# Changes to a minibinder against a Trifolium EH domain-containing protein 1-like

Target, EH domain-containing protein 1-like from Trifolium: MKTENRSKEETATYQEWFNIADSDGDGRISGNEATKFFALSNLSRSQLKQLWALADNKRQGFLGFSEFVTAMQVLPS

Starting minibinder: MSEKEIMMKILEKLKKYLENVDFHNYSQLLALVRELIKEFPNLDEEDKNAGISFVFRFFLFIRRQKRKGKSPKEVLKEFIKELEKELEDIDD

This is the structural model for those sequences.
Amino acid sequence: MKTENRSKEETATYQEWFNIADSDGDGRISGNEATKFFALSNLSRSQLKQLWALADNKRQGFLGFSEFVTAMQVLPS
Amino acid sequence: MSEKEIMMKILEKLKKYLENVDFHNYSQLLALVRELIKEFPNLDEEDKNAGISFVFRFFLFIRRQKRKGKSPKEVLKEFIKELEKELEDIDD
Repeated sequence: MKTENRSKEETATYQEWFNIADSDGDGRISGNEATKFFALSNLSRSQLKQLWALADNKRQGFLGFSEFVTAMQVLPS
Repeated sequence: MSEKEIMMKILEKLKKYLENVDFHNYSQLLALVRELIKEFPNLDEEDKNAGISFVFRFFLFIRRQKRKGKSPKEVLKEFIKELEKELEDIDD
């Protein structure tokens, strides 16, 4: 229960970031939406390209929530 | 609103939170991140984006310091100190 609560808080926080990135609210983050979102974090185009390639490993052309969390977790600090 | 003014608003909120909440775990810091995200719905798009950018920076700072084994209270105090130093460096 306590471990699930910490996981739920982390998930809720990533959900808030996902909601910001998913500007049209369709539950998917397009390449355009990812570009706009990660521009807020001052990533270079090179960093964004690498991030997208890693996150969209299934080559779907969009990020779902799990793929978005993957991208967020590998961001340089 | 200027970037400095946005930073000052975020700083004031963080200080109030530090004074009014006794931190025990990282879930409390993450709840603060979510609260800060909600602070900007009434701003124009540019001010909203600038504010969200600072909150995202705070979020990444939390992650980095957690990996270093810092306590949640230390993390918040250190981020506040960093912002205060940056505000001093922005002076005309």

All structures, and every gain, loss or lack of change in binding, were computed rather than measured.

## L30F + A31R + I52L

In the starting binder, Leu30 (helix 2) touched target Glu9 and Glu10, Ala31 had no steady contact, and Ile52 (helix 3) touched target Ile20. The mutant was predicted to improve binding and became the best design so far. Phe30 kept its predecessor's contacts and added a backbone hydrogen bond to target Thr13, Arg31 formed a salt bridge with target Glu9, and Leu52 met target Leu40. Charge pairing plausibly helped, although no change was tested alone.

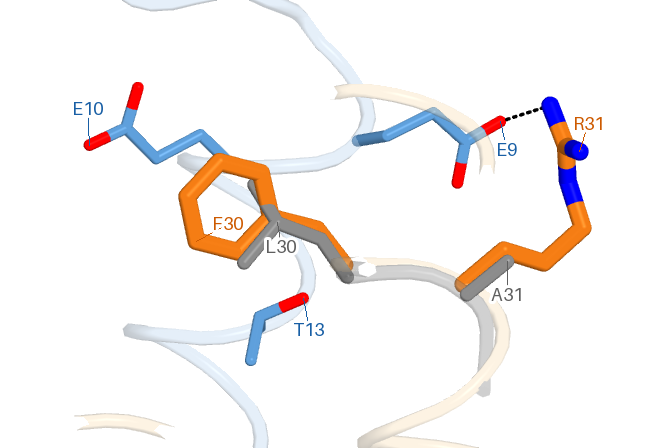
L30F and A31R near target Glu9, Glu10 and Thr13, with old side chains gray, new ones orange and target residues blue. In every panel, a dashed line is a polar contact in that particular model; the description keeps to bonds found in a majority of the models.

## F56L + F59L

In helix 3, Phe56 contacted target Trp17, Phe37, Leu40, Ser41, Met72 and Leu75, while Phe59 contacted target Thr13, Tyr14, Trp17 and Met72. Replacing both was predicted to improve binding, and this mutant became the best design so far. Leu56 retained target Trp17, Leu40 and Ser41, and Leu59 only Trp17. Binder Leu52 now reached target Trp17, Leu60 reached target Ser77, and Arg63 bonded to the target Gln73 backbone. Smaller nonpolar side chains may have let the helix settle better.

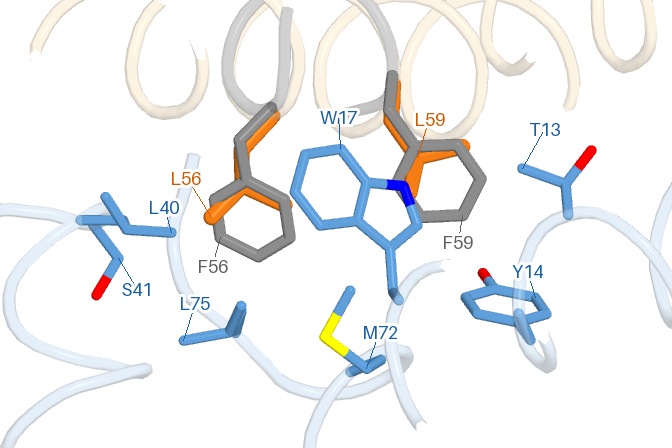
F56L and F59L near target Trp17, Leu40 and Met72.

## R31H + L59Y

Binder Arg31 paired with target Glu9, and Leu59 rested on target Trp17. The changes were predicted to impair binding and were dropped. His31 only grazed Glu9. Tyr59 left Trp17 for target Thr13, Tyr14 and Met72, hydrogen-bonding to Tyr14, while binder Leu52 lost target Trp17 and Leu40. The new bond apparently did not repay the lost salt bridge and nonpolar packing.

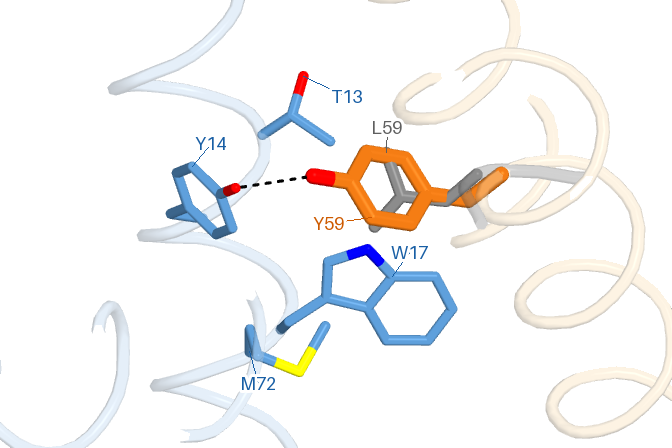
L59Y among target Thr13, Tyr14, Trp17 and Met72.

## S27D + R63M

Ser27 in helix 2 touched target Glu9, and Arg63 in helix 3 hydrogen-bonded to the backbone of target Met72, Gln73 and Leu75. This pair was predicted to impair binding severely. Asp27 gained a hydrogen bond to target Ser7, and Met63 lay against target Tyr14, Met72 and Gln73. Methionine's side chain cannot donate hydrogen bonds, a likely cost, and Asp27 may also have been repelled by Glu9.

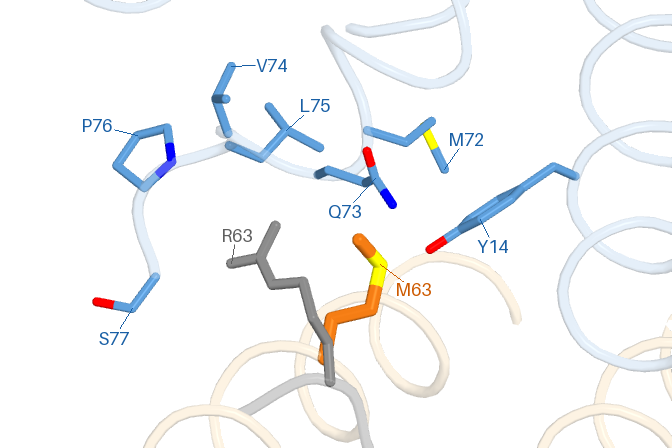
R63M near target Met72, Gln73 and Leu75.

## L52Q + R63K

Binder Leu52 contacted target Trp17, Ile20 and Leu40, while Arg63 held the target backbone at Met72, Gln73 and Leu75. Relative to the best design so far, the mutant was predicted to impair binding greatly. Gln52 lost Leu40, and Lys63 bonded only to Met72. Lysine kept the charge but probably lacked the span of arginine's guanidinium group; polar glutamine may also have suited its nonpolar surroundings poorly.

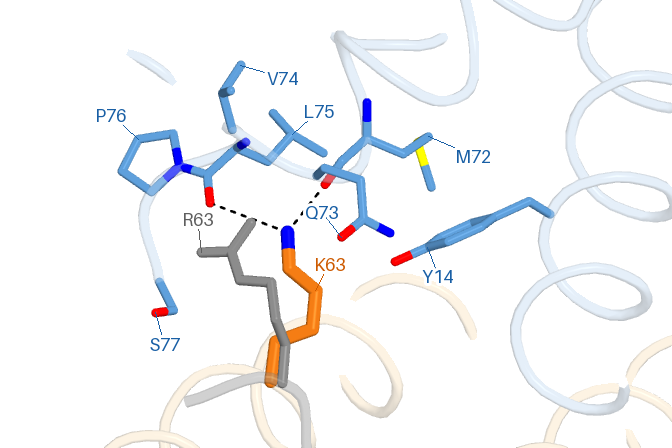
R63K beside target residues Met72 to Ser77.

## L43M + V55A

Leu43, in a binder loop, touched target Ile20, and Val55 in helix 3 touched target Trp17. Together the changes were predicted to impair binding sharply. Met43 had no steady contact, and binder Phe30 lost its packing against target Thr13. Ala55 still met Trp17 but may have covered the ring less well. These modest shifts did not fully explain the size of the loss.

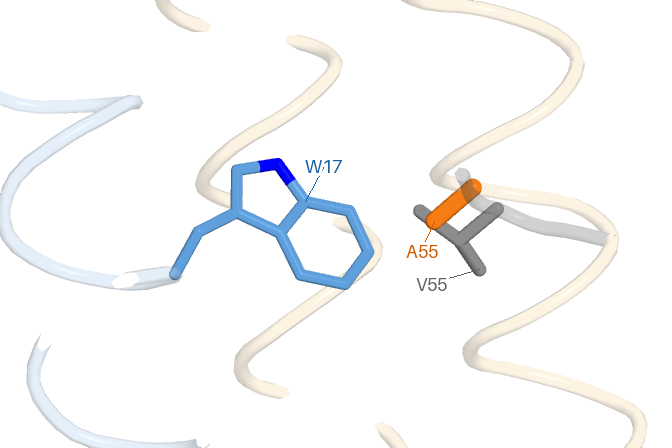
V55A next to target Trp17.

## R34V + L52I

Arg34 in helix 2 formed a salt bridge with target Glu9, hydrogen-bonded to its backbone and to Thr13, and touched Ala12 and Glu16. Binder Leu52 contacted target Trp17, Ile20 and Leu40. The mutant was predicted to impair binding severely, and no reliable complex emerged. Because the starting design had tolerated Ile52, the likelier cause was Val34, which could not replace arginine's polar network.

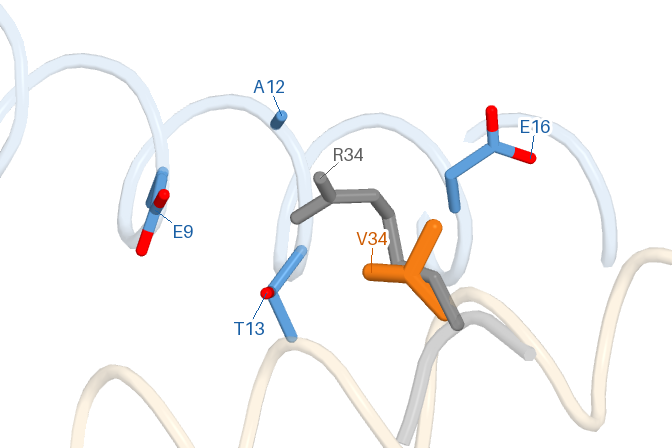
R34V near target Glu9, Ala12, Thr13 and Glu16.

## F30L + E45W + L59V

Binder Phe30 lay against target Glu9, Glu10 and Thr13, loop residue Glu45 had no steady contact, and Leu59 touched target Trp17. This combination was predicted to impair binding greatly, leaving the binder's placement uncertain. Leu30 had been workable at the start, so suspicion fell more on the short, branched Val59 or the bulky Trp45.

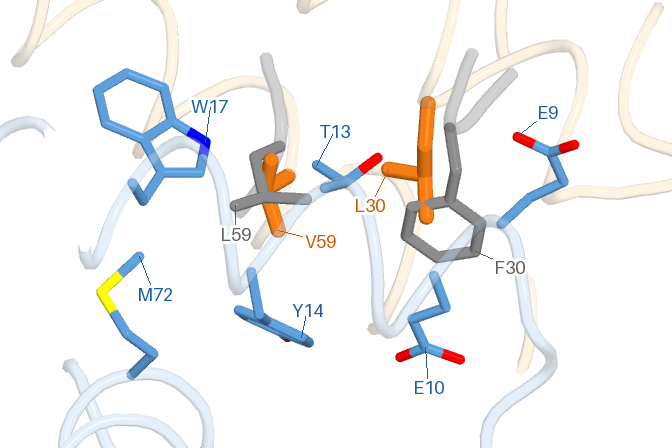
F30L and L59V, overlaid on the earlier pose, near target Glu9, Thr13 and Trp17.

## V33W + K48W + L56M

Val33 in helix 2 touched target Thr13 and Trp17, loop residue Lys48 lacked a steady partner, and Leu56 contacted target Trp17, Leu40 and Ser41. The changes were predicted to impair binding heavily, and the model gave no dependable arrangement. Tryptophan at binder position 33 may have crowded target Trp17, but its effect could not be separated from the others.

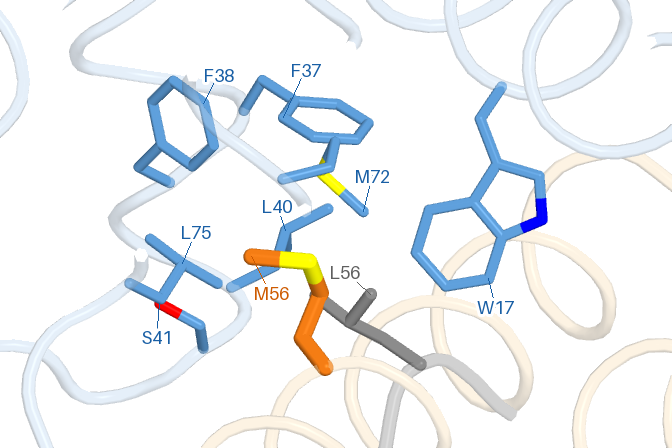
L56M near target Trp17, Leu40 and Ser41.

## F30R + L56Q + L60A

Binder Phe30 contacted target Glu9, Glu10 and Thr13; Leu56 met target Trp17, Leu40 and Ser41; and Leu60 met target Leu75 and Ser77. Replacing all three was predicted to impair binding severely, with no trustworthy binding mode. Lost nonpolar surface on helix 3 probably outweighed any attraction between Arg30 and the target's glutamates.

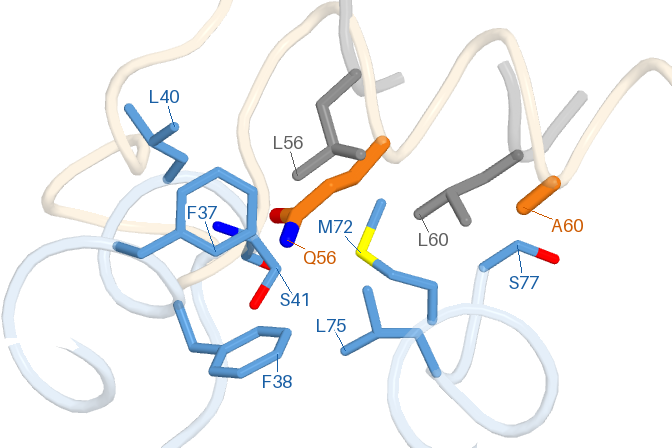
L56Q and L60A, overlaid on the earlier pose, near target Leu40, Leu75 and Ser77.

## F30T + L52M + L59Y

In the best design so far, Phe30 lay against target Glu9, Glu10 and Thr13, while Leu52 and Leu59 both touched target Trp17. The mutant was predicted to impair binding strongly. Thr30 preserved the old contacts, but Met52 touched only target Ile20, and Tyr59 again left Trp17 to bond with target Tyr14. Binder Arg34 lost its hydrogen bonds to target Thr13 and the Glu9 backbone. Reduced coverage of Trp17 was a plausible cause, as in the earlier Tyr59 mutant.

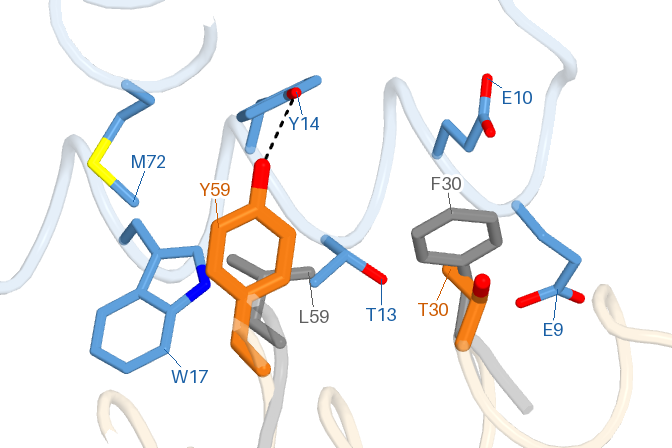
F30T and L59Y near target Glu9, Tyr14 and Trp17.

## I37V + E45L + L56I

Ile37 in helix 2 touched target Trp17 and Ile20, binder Glu45 had no steady contact, and Leu56 met target Trp17, Leu40 and Ser41. These changes were predicted to impair binding greatly, and the complex could not be modelled with confidence. Since positions 37 and 56 stayed nonpolar, side-chain length and branching may have mattered, though Leu45 could also have contributed.

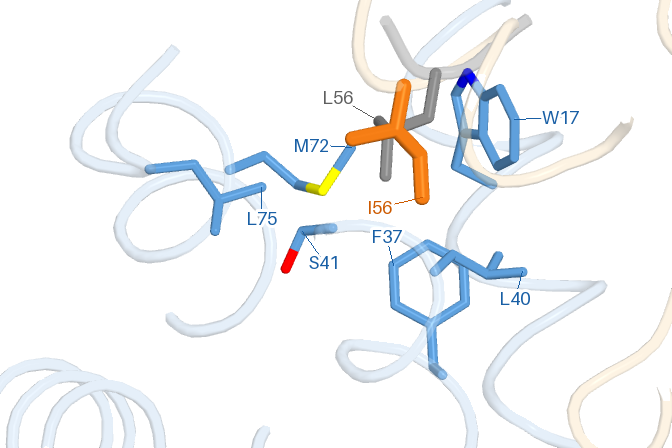
L56I, overlaid on the earlier pose, near target Trp17, Leu40 and Ser41.

## K38R + K48R

Neither Lys38 in helix 2 nor Lys48 in the binder loop steadily contacted the target. Predicted binding was essentially unchanged, and the best design so far was retained. Arg38 formed a salt bridge with target Glu16 and Arg48 brushed target Ile20, but binder Ile37 lost Ile20. A salt bridge at the rim may have added little, or been offset by the lost packing.

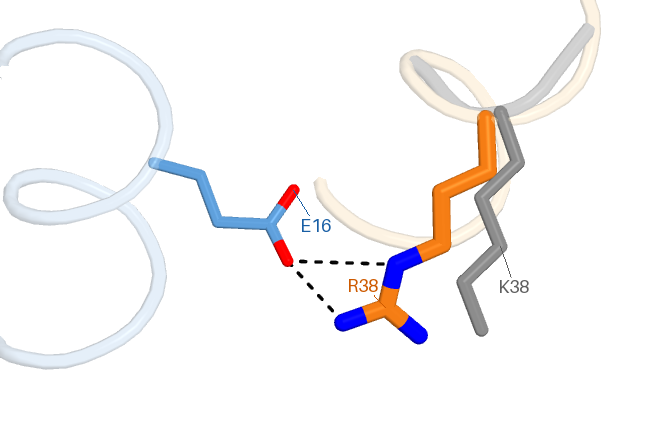
K38R beside target Glu16.

## V55I + L56E

Binder Val55 and Leu56 both touched target Trp17, and Leu56 also met target Leu40 and Ser41. The pair was predicted to impair binding severely, and no credible complex was obtained. Placing the charge of Glu56 in a largely nonpolar site was the likelier problem, although the larger Ile55 was not tested alone.

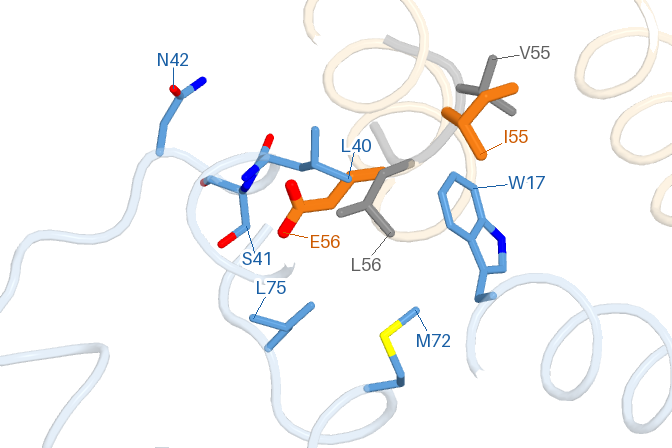
V55I and L56E, overlaid on the earlier pose, near target Trp17, Leu40 and Leu75.

## I37L + L43V

Binder Ile37 contacted target Trp17 and Ile20, and Leu43 also touched Ile20. The mutant left predicted binding about the same and was not carried forward. Leu37 kept both partners, whereas Val43 made no steady contact. This suggested that either isomer suited position 37 and that the loop's contact with Ile20 was dispensable.

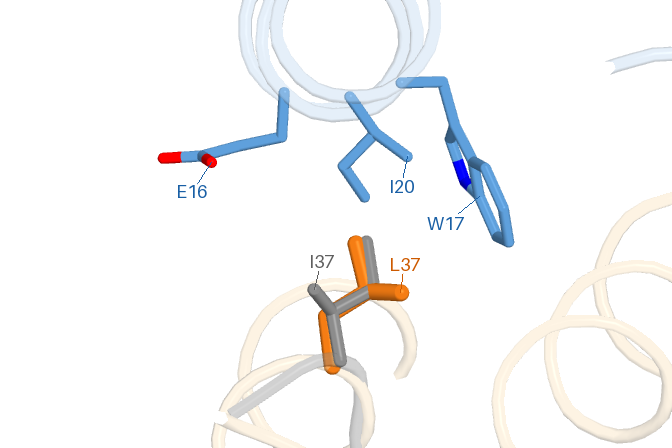
I37L near target Glu16, Trp17 and Ile20.

## L56Q + R63A

Binder Leu56 sat against target Trp17, Leu40 and Ser41, and Arg63 bonded to the target backbone at Met72, Gln73 and Leu75. Changing both was predicted to impair binding greatly, with the binder's position unresolved. Helix 3 had probably lost a nonpolar anchor and a polar one together.

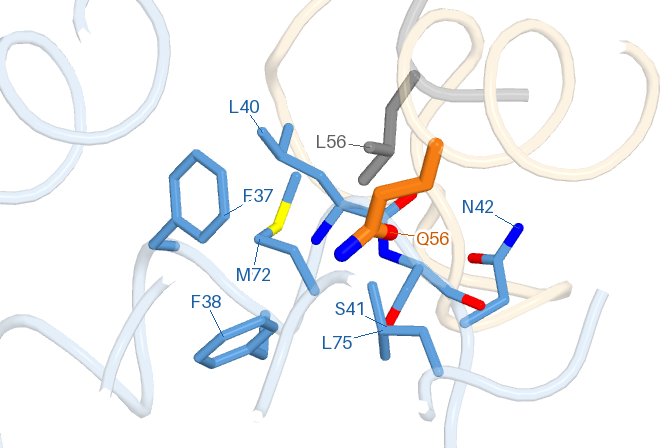
L56Q, overlaid on the earlier pose, near target Phe37, Leu40 and Met72.

## R31K + R63F + R67H

Binder Arg31 paired with target Glu9, Arg63 bonded to the backbone of target Met72, Gln73 and Leu75, and Arg67 in helix 3 to that of Gln73. The mutant was predicted to impair binding sharply. Lys31 touched Glu9 without a salt bridge, Phe63 met only target Tyr14, and His67 had no steady partner. Binder Arg34 paired with target Glu16 but lost hydrogen bonds to target Glu9 and Thr13. Weakened polar anchoring on both helices was the likely reason.

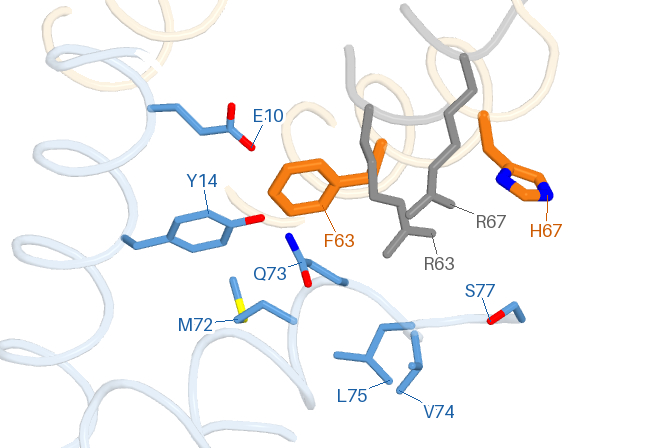
R63F and R67H near target Tyr14, Met72 and Gln73.

## L43E + K48L

In the binder loop, Leu43 touched target Ile20 and Lys48 had no steady contact. These changes were predicted to impair binding severely. Glu43 left the interface and Leu48 took over Ile20. Binder Leu52 exchanged target Leu40 for Phe37, and Arg34 lost its hydrogen bonds to target Thr13 and the Glu9 backbone. Since Val43 had lost the Ile20 contact without penalty, the altered loop may instead have shifted the helices.

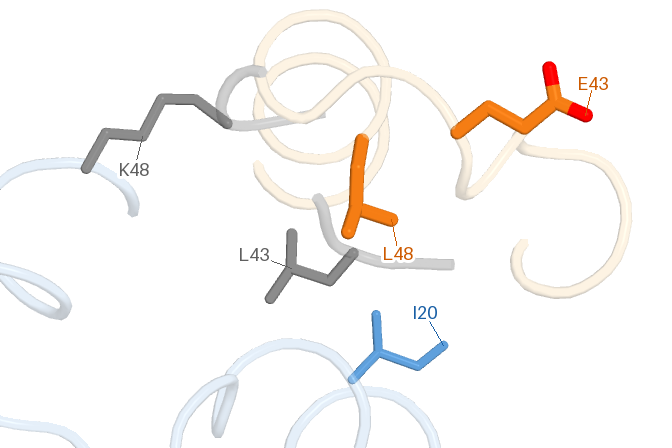
L43E and K48L near target Ile20, with the old binder overlaid on the new pose.

## The final design and the target's preferences

The best design overall carried L30F + A31R + I52L + F56L + F59L. It was predicted to improve binding greatly over the start, with a confidently modelled interface.

Final sequence: MSEKEIMMKILEKLKKYLENVDFHNYSQLFRLVRELIKEFPNLDEEDKNAGLSFVLRFLLFIRRQKRKGKSPKEVLKEFIKELEKELEDIDD

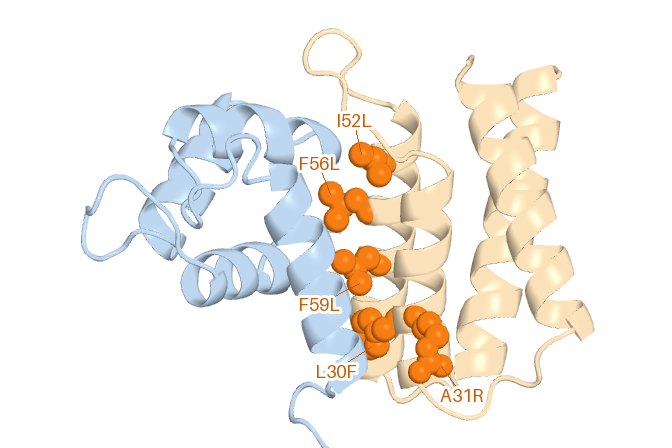
The final complex, with the target pale blue, the binder pale orange and side chains that differ from the start as orange spheres.

The predictions favored a close-fitting aliphatic cluster around target Trp17, Ile20 and Leu40: leucine at binder positions 52, 56 and 59, valine at 33 and 55, and isoleucine or leucine at 37. Binder Leu60 extended this surface to target Leu75.

On either side of the cluster, they favored arginine. Binder Arg31 and Arg34 paired with target Glu9, alongside Phe30 packing and a salt bridge from Lys66 to target Glu10. Binder Arg63 and Arg67 donated hydrogen bonds to the target backbone around Gln73.

The predictions disfavored replacing Arg34 or Arg63, the latter even with lysine. They also disfavored polar or charged residues at 52 and 56, tyrosine at 59, and added hydrophobic bulk at loop positions 45 and 48. An extra salt bridge to target Glu16 brought no net gain. Because every mutant combined changes, these preferences for individual positions remained inferences.